# Designing a minibinder against bacterial orotate phosphoribosyltransferase

The target, orotate phosphoribosyltransferase: MTDRERLFEILYTKSFMYREVPPFKLVSGRESFYYFDCKATTLDPEGCTLTGKLMFQAVKDLGCQACGGLTLGADPIALAASLEAFRNGAIIKPLIVRKEPKKHGTQKWIEGVLEGVKDVVVIDDVITTGGSTITAIERMRESGLNVIRAAVVVDREEGGREAIEATGVQVIALFSRADFDKRRKA

The starting binder, 69 residues long: RRDEENREYYERMLRAVEVIAEVMRSEDMSDAERREMIESMERRIQEARRNGRLTEEQVEELMALLRRR

Here is the predicted structure of the unmutated complex.
């Protein structure tokens, strides 16, 4: 079983549910048969480790000095990817994009070590509408950073990729809703 | 089958346009950034028309929504 296959099984088992009756009610008020809570995987030691491995592989050749996203879903992913990079002789610094601006200090939105950081990858766990990822992009850009790619664990295929890519940032997704649907029907 | 695929893709694009409209209302976005987002989404919609993923009617509806404030 490859690292990718093992991570998928953890996500499927711990982070994914399918339910038609009743459907899940999203924060937007819309209904969906699909439920994702990636934190059940990214805060699991094996899941966290594998997520870091796959994320590092996804971004290692992009030329980024850092990665991160809107707190909290992105934080374990960014850190896990940074640790994997270090194990492989590379430096990718983890960042945390705040939901609320700092009242004090030099950085309004970003927690992290920014010396030498210009090109960054925005991270998210699940893209639904893409809103949280876009928020992170805007705050990274406001902070003078160049966002070169978005890297996410799950693309729900509900418009979020399209919205994010309209900002000029292409999306890499480790998995899509279609992958889970195929596994569910098998 | 094609009609179902067109409808599914249209609904996905509609949701994306709705998010983009909300983002463009942000005080933190410049007029140049707004123009680039509109143009980027227009290019995606046009590509979908050329590839048969959207019907002409669906393209017209998405363009109208994208261009409204």
């Amino acid at each position: 079983m490859t690292d990718r296959e093992r991570l998928f099984e953890i996500l499927y088992t711990k982070s994914f549910m399918y339910r038609e009756v009743p459907p899940f009610k999203l924060v937007s008020g819309r209904e969906s048969f699909y439920y994702f809570d990636c934190k059940a995987t990214t805060l699991d030691p094996e899941g966290c480790t594998l997520t870091g491995k796959l994320m590092f592989q996804a971004v290692k050749d992009l030329g980024c000095q850092a990665c991160g996203g809107l707190t909290l879903g992105a934080d374990p992913i960014a850190l896990a990817a940074s640790l994997e990079a270090f194990r492989n002789g590379a430096i990718i610094k983890p960042l945390i994009v705040r939901k609320e601006p700092k009242k004090h200090g030099t950085q309004k939105w970003i927690e992290g070590v920014l010396e030498g950081v210009k090109d960054v990858v925005v991270i998210d766990d699940v893209i639904t509408t893409g809103g949280s990822t876009i928020t992170a992009i805007e705050r990274m850009r406001e902070s003078g950073l160049n966002v070169i790619r978005a890297a996410v664990v799950v693309d729900r295929e509900e418009g979020g990729r399209e919205a994010i890519e309209a900002t000029g940032v292409q999306v890499i997704a480790l998995f899509s809703r279609a992958d889970f649907d195929k596994r569910r029907k098998a | 089958r094609r009609d179902e695929e067109n409808r599914e893709y249209y609904e996905r694009m509609l949701r994306a346009v709705e998010v983009i409209a909300e983002v463009m209302r942000s005080e933190d976005m410049s007029d140049a950034e707004r123009r680039e987002m509109i143009e980027s989404m227009e290019r995606r919609i046009q590509e979908a028309r050329r590839n048969g993923r959207l019907t002409e009617e669906q393209v017209e509806e998405l363009m109208a929504l994208l261009r409204r404030r």

The site is a largely acidic patch of target helices and loops. A loop carrying Glu157, Glu158 and Gly159 leads into a helix bearing Glu162, Ala163, Glu165, Ala166 and Thr167, with Arg30, Thr129 and the helix containing Ile134 nearby. The binder meets this patch with its first two helices. All structures and binding outcomes here are computed predictions, not measurements.

Round 1. Once M37Y is made in the binder's second helix, the predicted interaction with the target is greatly strengthened. Met37 only grazes the target's Ala166 and Thr167. Tyr37 rests against target Glu138 and Thr167 and hydrogen bonds to Glu138 and Arg141. A rigid ring with a polar tip probably suits this spot because it can both cover surface and engage charged side chains. The change is carried forward.

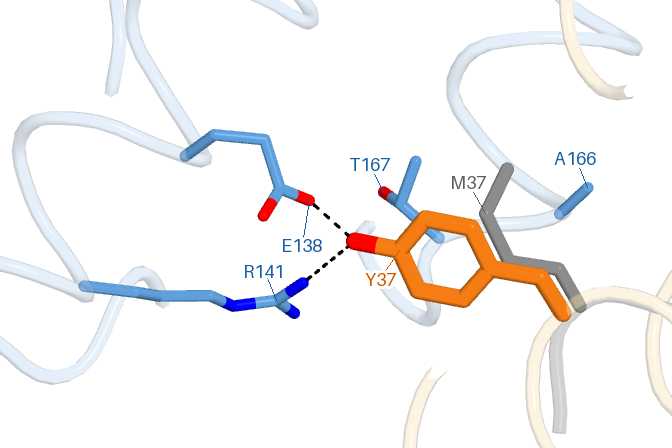
M37Y beside target Glu138, Arg141, Ala166 and Thr167, with the old side chain gray, the new one orange and target residues blue. Each close-up shows one of several predicted models, with close polar atoms joined by dashes; the text counts only contacts that most of the models share.

Round 2. When R44I is introduced into the best design so far, predicted binding is sharply weakened. Arg44, on the second helix, lies along the target's Glu165, forming a salt bridge with it and a hydrogen bond to its backbone. An isoleucine side chain can do neither, which may be why the variant cannot be placed reliably on the target. Arg44 stays.

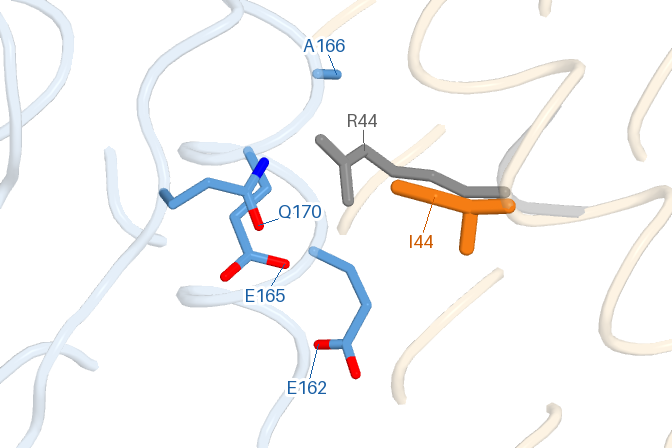
R44I near target Glu162, Glu165 and Ala166, with the variant laid onto the earlier design's pose.

Round 3. Swapped into the best design so far, Y9W does not appreciably alter predicted binding. Tyrosine and tryptophan alike only skim the target's Glu162 from the first helix, so the larger ring appears to find little to do. Tyr9 is retained.

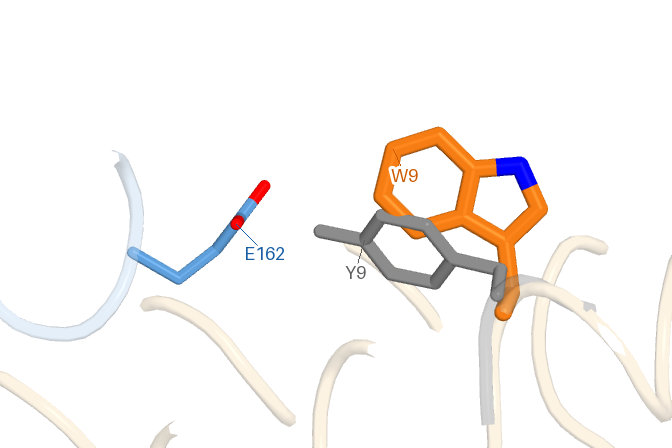
Y9W beside target Glu162.

Round 4. By the model's reckoning, the R44E variant is a far weaker binder than the best design so far. Glu44 holds no lasting contact with the target, and the binder shifts position. A negative charge would be expected to repel the target's Glu165, but since neutral isoleucine also fares badly, the shared cause is probably the loss of arginine's interactions. The change is dropped.

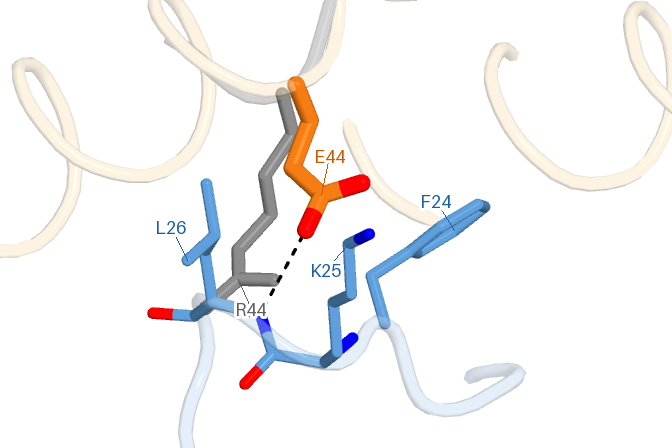
R44E with target Phe24, Lys25 and Leu26, the old binder laid onto the new pose.

Round 5. Once R12F and Y37R are in the sequence, affinity is expected to be much lower. Arg12, on the first helix, lies against the target's Glu157 and Glu158 and forms a salt bridge with Glu162. The pair removes both that charge and the Tyr37 ring, and no dependable pose emerges. Either loss could be responsible, and neither change is kept.

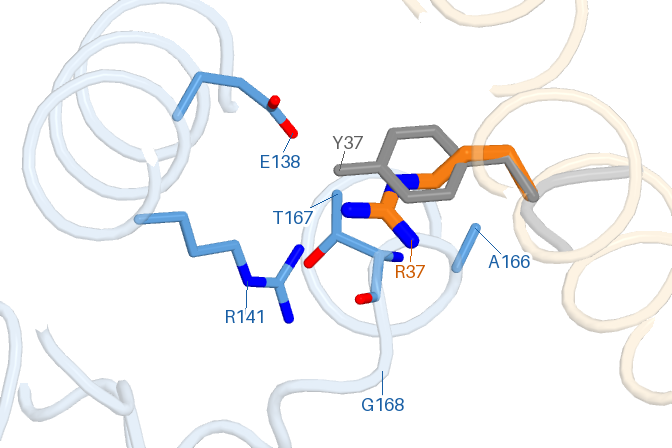
Y37R near target Glu138, Arg141 and Thr167, with the variant laid onto the earlier design's pose.

Round 6. S40N, when placed in the best design so far, shifts predicted binding favorably. On the second helix, serine and asparagine both touch the target's Ala166 and hydrogen bond to its backbone. Nearby, binder Arg44 now leans on target Glu162 instead of Glu165, while keeping its salt bridge to the latter. The contacts do not clearly explain the gain, though the longer amide may reach the backbone more comfortably. Asn40 is carried forward.

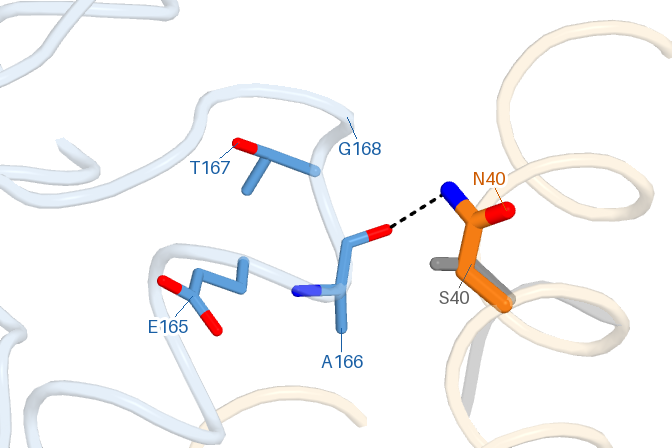
S40N beside target Glu165, Ala166 and Thr167.

Round 7. Once R12K and E33K are made, the modelled interaction is strengthened. Lys12 gives up contact with the target's Glu157 but keeps the salt bridge to Glu162. On the second helix, Glu33 sits close to the like charge of target Glu138, whereas Lys33 forms a salt bridge with it. Turning repulsion into attraction is a plausible source of the gain, but the changes are not tested apart. Both are carried forward.

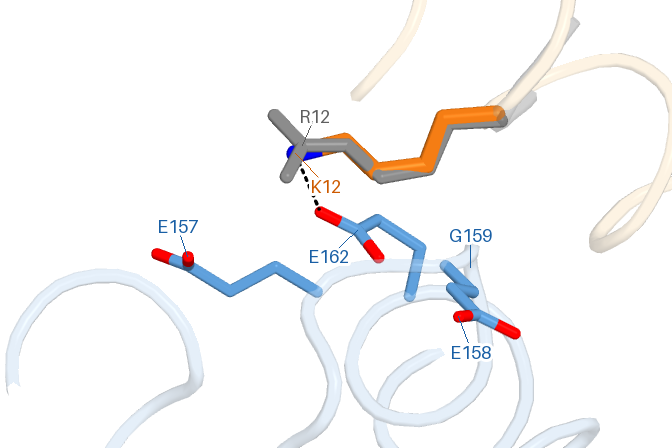
R12K beside target Glu157, Glu158, Gly159 and Glu162.

Round 8. When I20A and E36L are introduced, predicted binding is severely weakened. Ile20, on the first helix, rests on the target's Ala166, which Glu36 on the second helix only brushes. The variant has no trustworthy pose. Shrinking Ile20 may remove needed hydrophobic contact, although a leucine at binder position 36 could also do harm. Both changes are dropped.

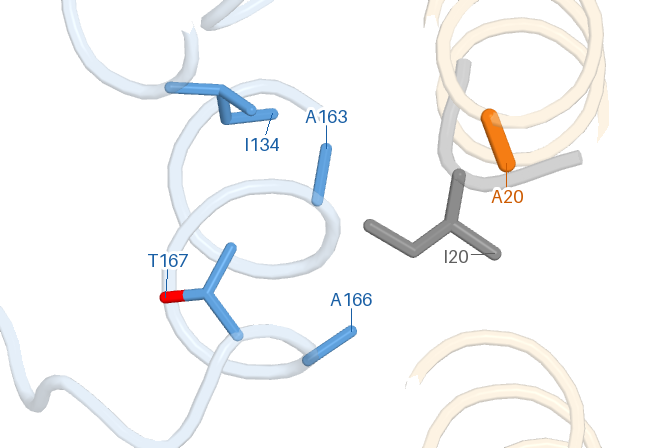
I20A near target Ile134, Ala163, Ala166 and Thr167.

Round 9. Swapped into the first helix, V19Y and I20L leave predicted binding about the same. Leu20 covers the target's Ala166 as isoleucine does. Val19 touches target Thr129 and Ala163, while Tyr19 keeps Thr129, trades Ala163 for Gly159 and hydrogen bonds to Arg30. However, binder Ala16 loses contact with target Glu162 and Ala163, so gains and losses may cancel. Neither change is adopted.

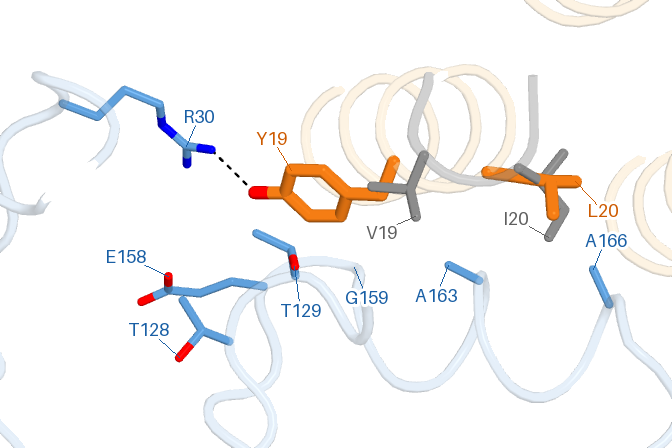
V19Y and I20L near target Arg30, Thr129, Gly159, Ala163 and Ala166.

Round 10. By the model's reckoning, the E39D variant is about as good a binder as the best design so far. Neither acid makes sustained contact with the target from this spot on the second helix, so the shorter side chain presumably goes unnoticed. Glu39 stays.

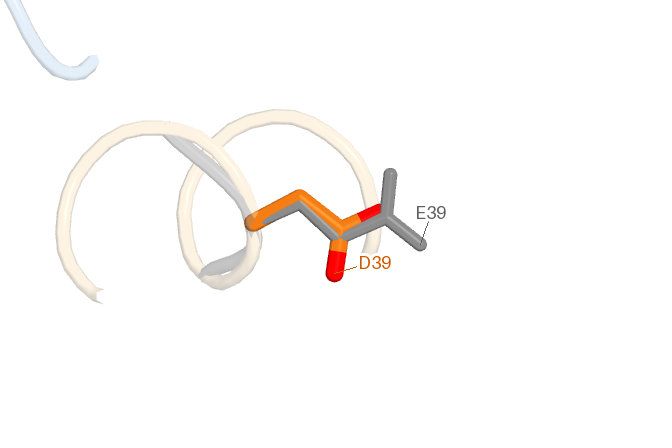
E39D, with no target residue close enough to be drawn.

Round 11. Once E36D and M41G are in the second helix, expected affinity is essentially unchanged. Asp36 brushes the target's Ala166 just as glutamate does. Gly41 loses methionine's contact with that alanine, while binder Val23 gains contact with target Glu138 and binder Arg44 adds a salt bridge to target Glu162. The methionine contact thus seems dispensable, or at least easily offset. The pair is not kept.

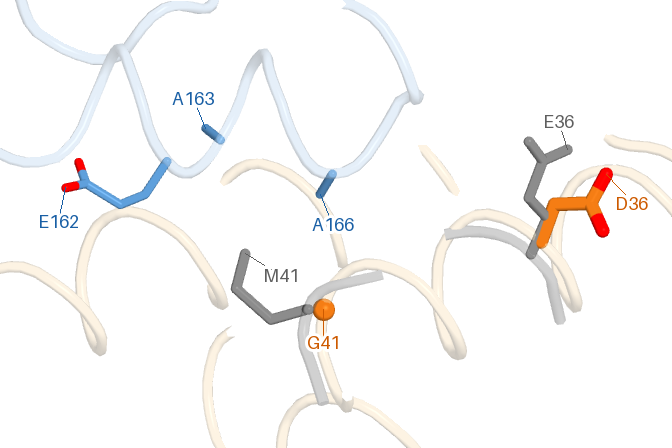
M41G and E36D near target Glu162, Ala163 and Ala166.

Round 12. E36R and Y37F, when placed in the best design so far, shift predicted binding strongly for the worse. Arg36 still only grazes the target's Ala166. Phe37 remains against target Thr167 but, lacking a hydroxyl, loses the hydrogen bonds to Glu138 and Arg141. That loss is the likeliest explanation and agrees with round 1, though Arg36 cannot be ruled out. Both changes are dropped.

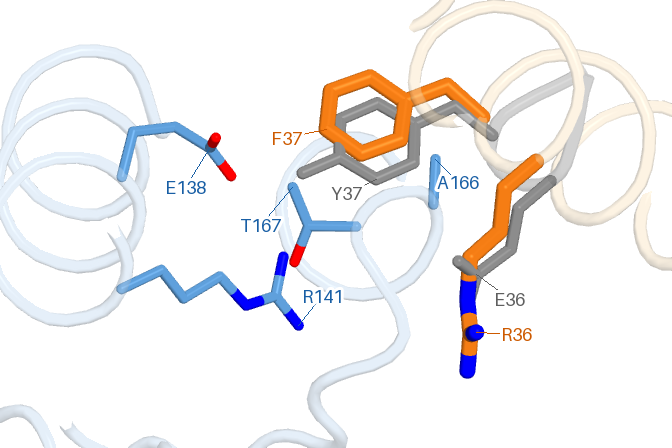
Y37F and E36R near target Glu138, Arg141, Ala166 and Thr167.

Round 13. Once A16Y is made, the predicted interaction is badly undermined. Ala16, on the first helix, nestles against the target's Gly159, Glu162 and Ala163. With tyrosine there, the model cannot settle on a pose. Such a close approach between helices probably leaves no room for a ring, and Ala16 stays.

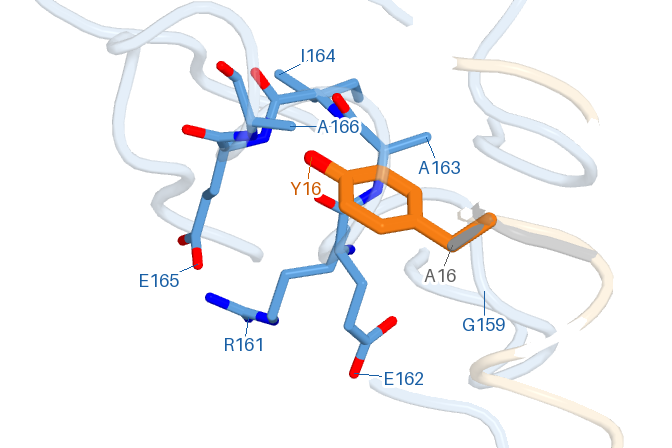
A16Y near target Gly159, Glu162 and Ala163, with the variant laid onto the earlier design's pose.

Round 14. When I20T and M41Y are introduced, modelled binding is greatly weakened. Both original residues touch the target's Ala166, and the variant's placement is uncertain. Threonine is smaller and more polar than isoleucine, so the result fits rounds 8 and 9 in suggesting that binder position 20 needs hydrophobic bulk. Crowding by Tyr41 is also possible. Neither change is kept.

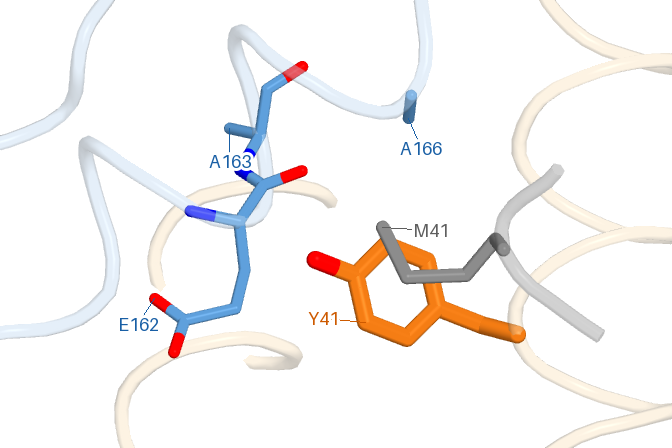
M41Y near target Glu162, Ala163 and Ala166.

Round 15. Swapped into the best design so far, V59A makes no real difference to predicted binding. The position lies on the binder's third helix, where neither valine nor alanine has persistent contact with the target. Val59 is retained.

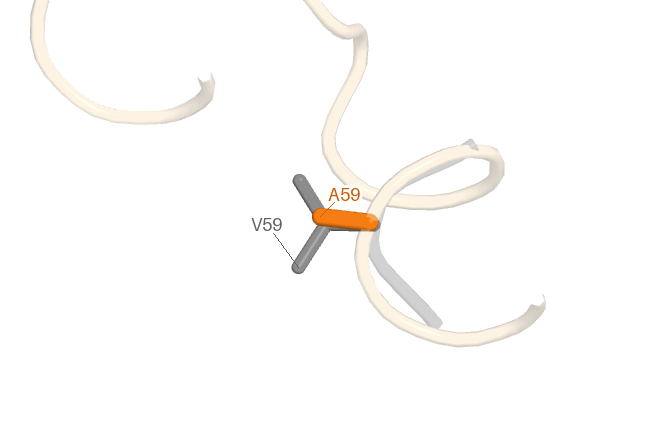
V59A, with no target residue close enough to be drawn.

Round 16. By the model's reckoning, the V23A variant binds about as well as the best design so far. Val23, on the first helix, rests on the target's Ile134, whereas Ala23 only skims Ile134 and Glu138. Binder Lys33 also loses its salt bridge to target Glu138, so neither contact appears essential. The change is not adopted.

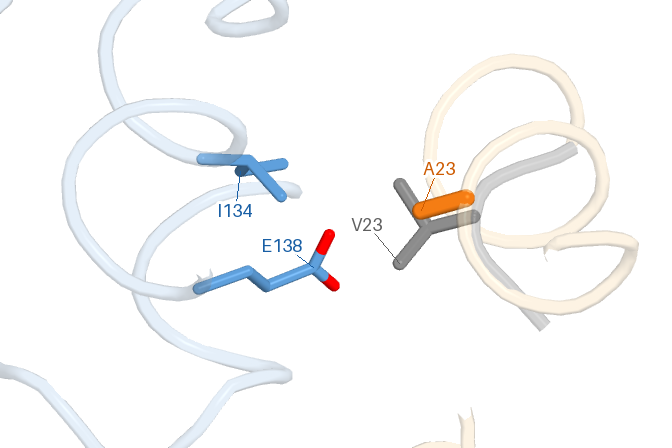
V23A beside target Ile134 and Glu138.

The best design overall comes from round 7 and carries R12K, E33K, M37Y and S40N. It is predicted to bind far better than the starting design, with a confidently modelled interface.

Its sequence: RRDEENREYYEKMLRAVEVIAEVMRSEDMSDAKRREYIENMERRIQEARRNGRLTEEQVEELMALLRRR

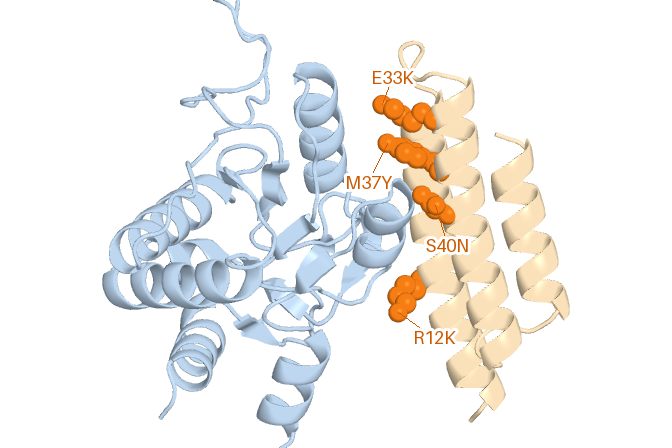
The final complex, with the target pale blue, the binder pale orange and side chains that differ from the start as orange spheres.

The predictions favor a binder that combines a snug nonpolar center with positive charges facing the target's glutamates. The clearest preferences are tyrosine at binder position 37, hydrogen bonding to target Glu138 and Arg141, and arginine at 44, pairing with target Glu165. Binder position 16 appears to need a small residue over target Gly159 and Ala163, and asparagine is preferred to serine at 40, against the backbone of target Ala166. Paired changes suggest, less firmly, isoleucine or leucine at binder position 20 and positive charges at 12 and 33, facing target Glu162 and Glu138 respectively.

Binder positions 9, 19, 23, 39 and 59 tolerate the substitutions tried, and 36 and 41 together accept smaller residues. The predictions argue against a bulky ring at 16 and a hydrophobic or acidic residue at 44, and probably also against shrinking position 20 or removing the hydroxyl at 37.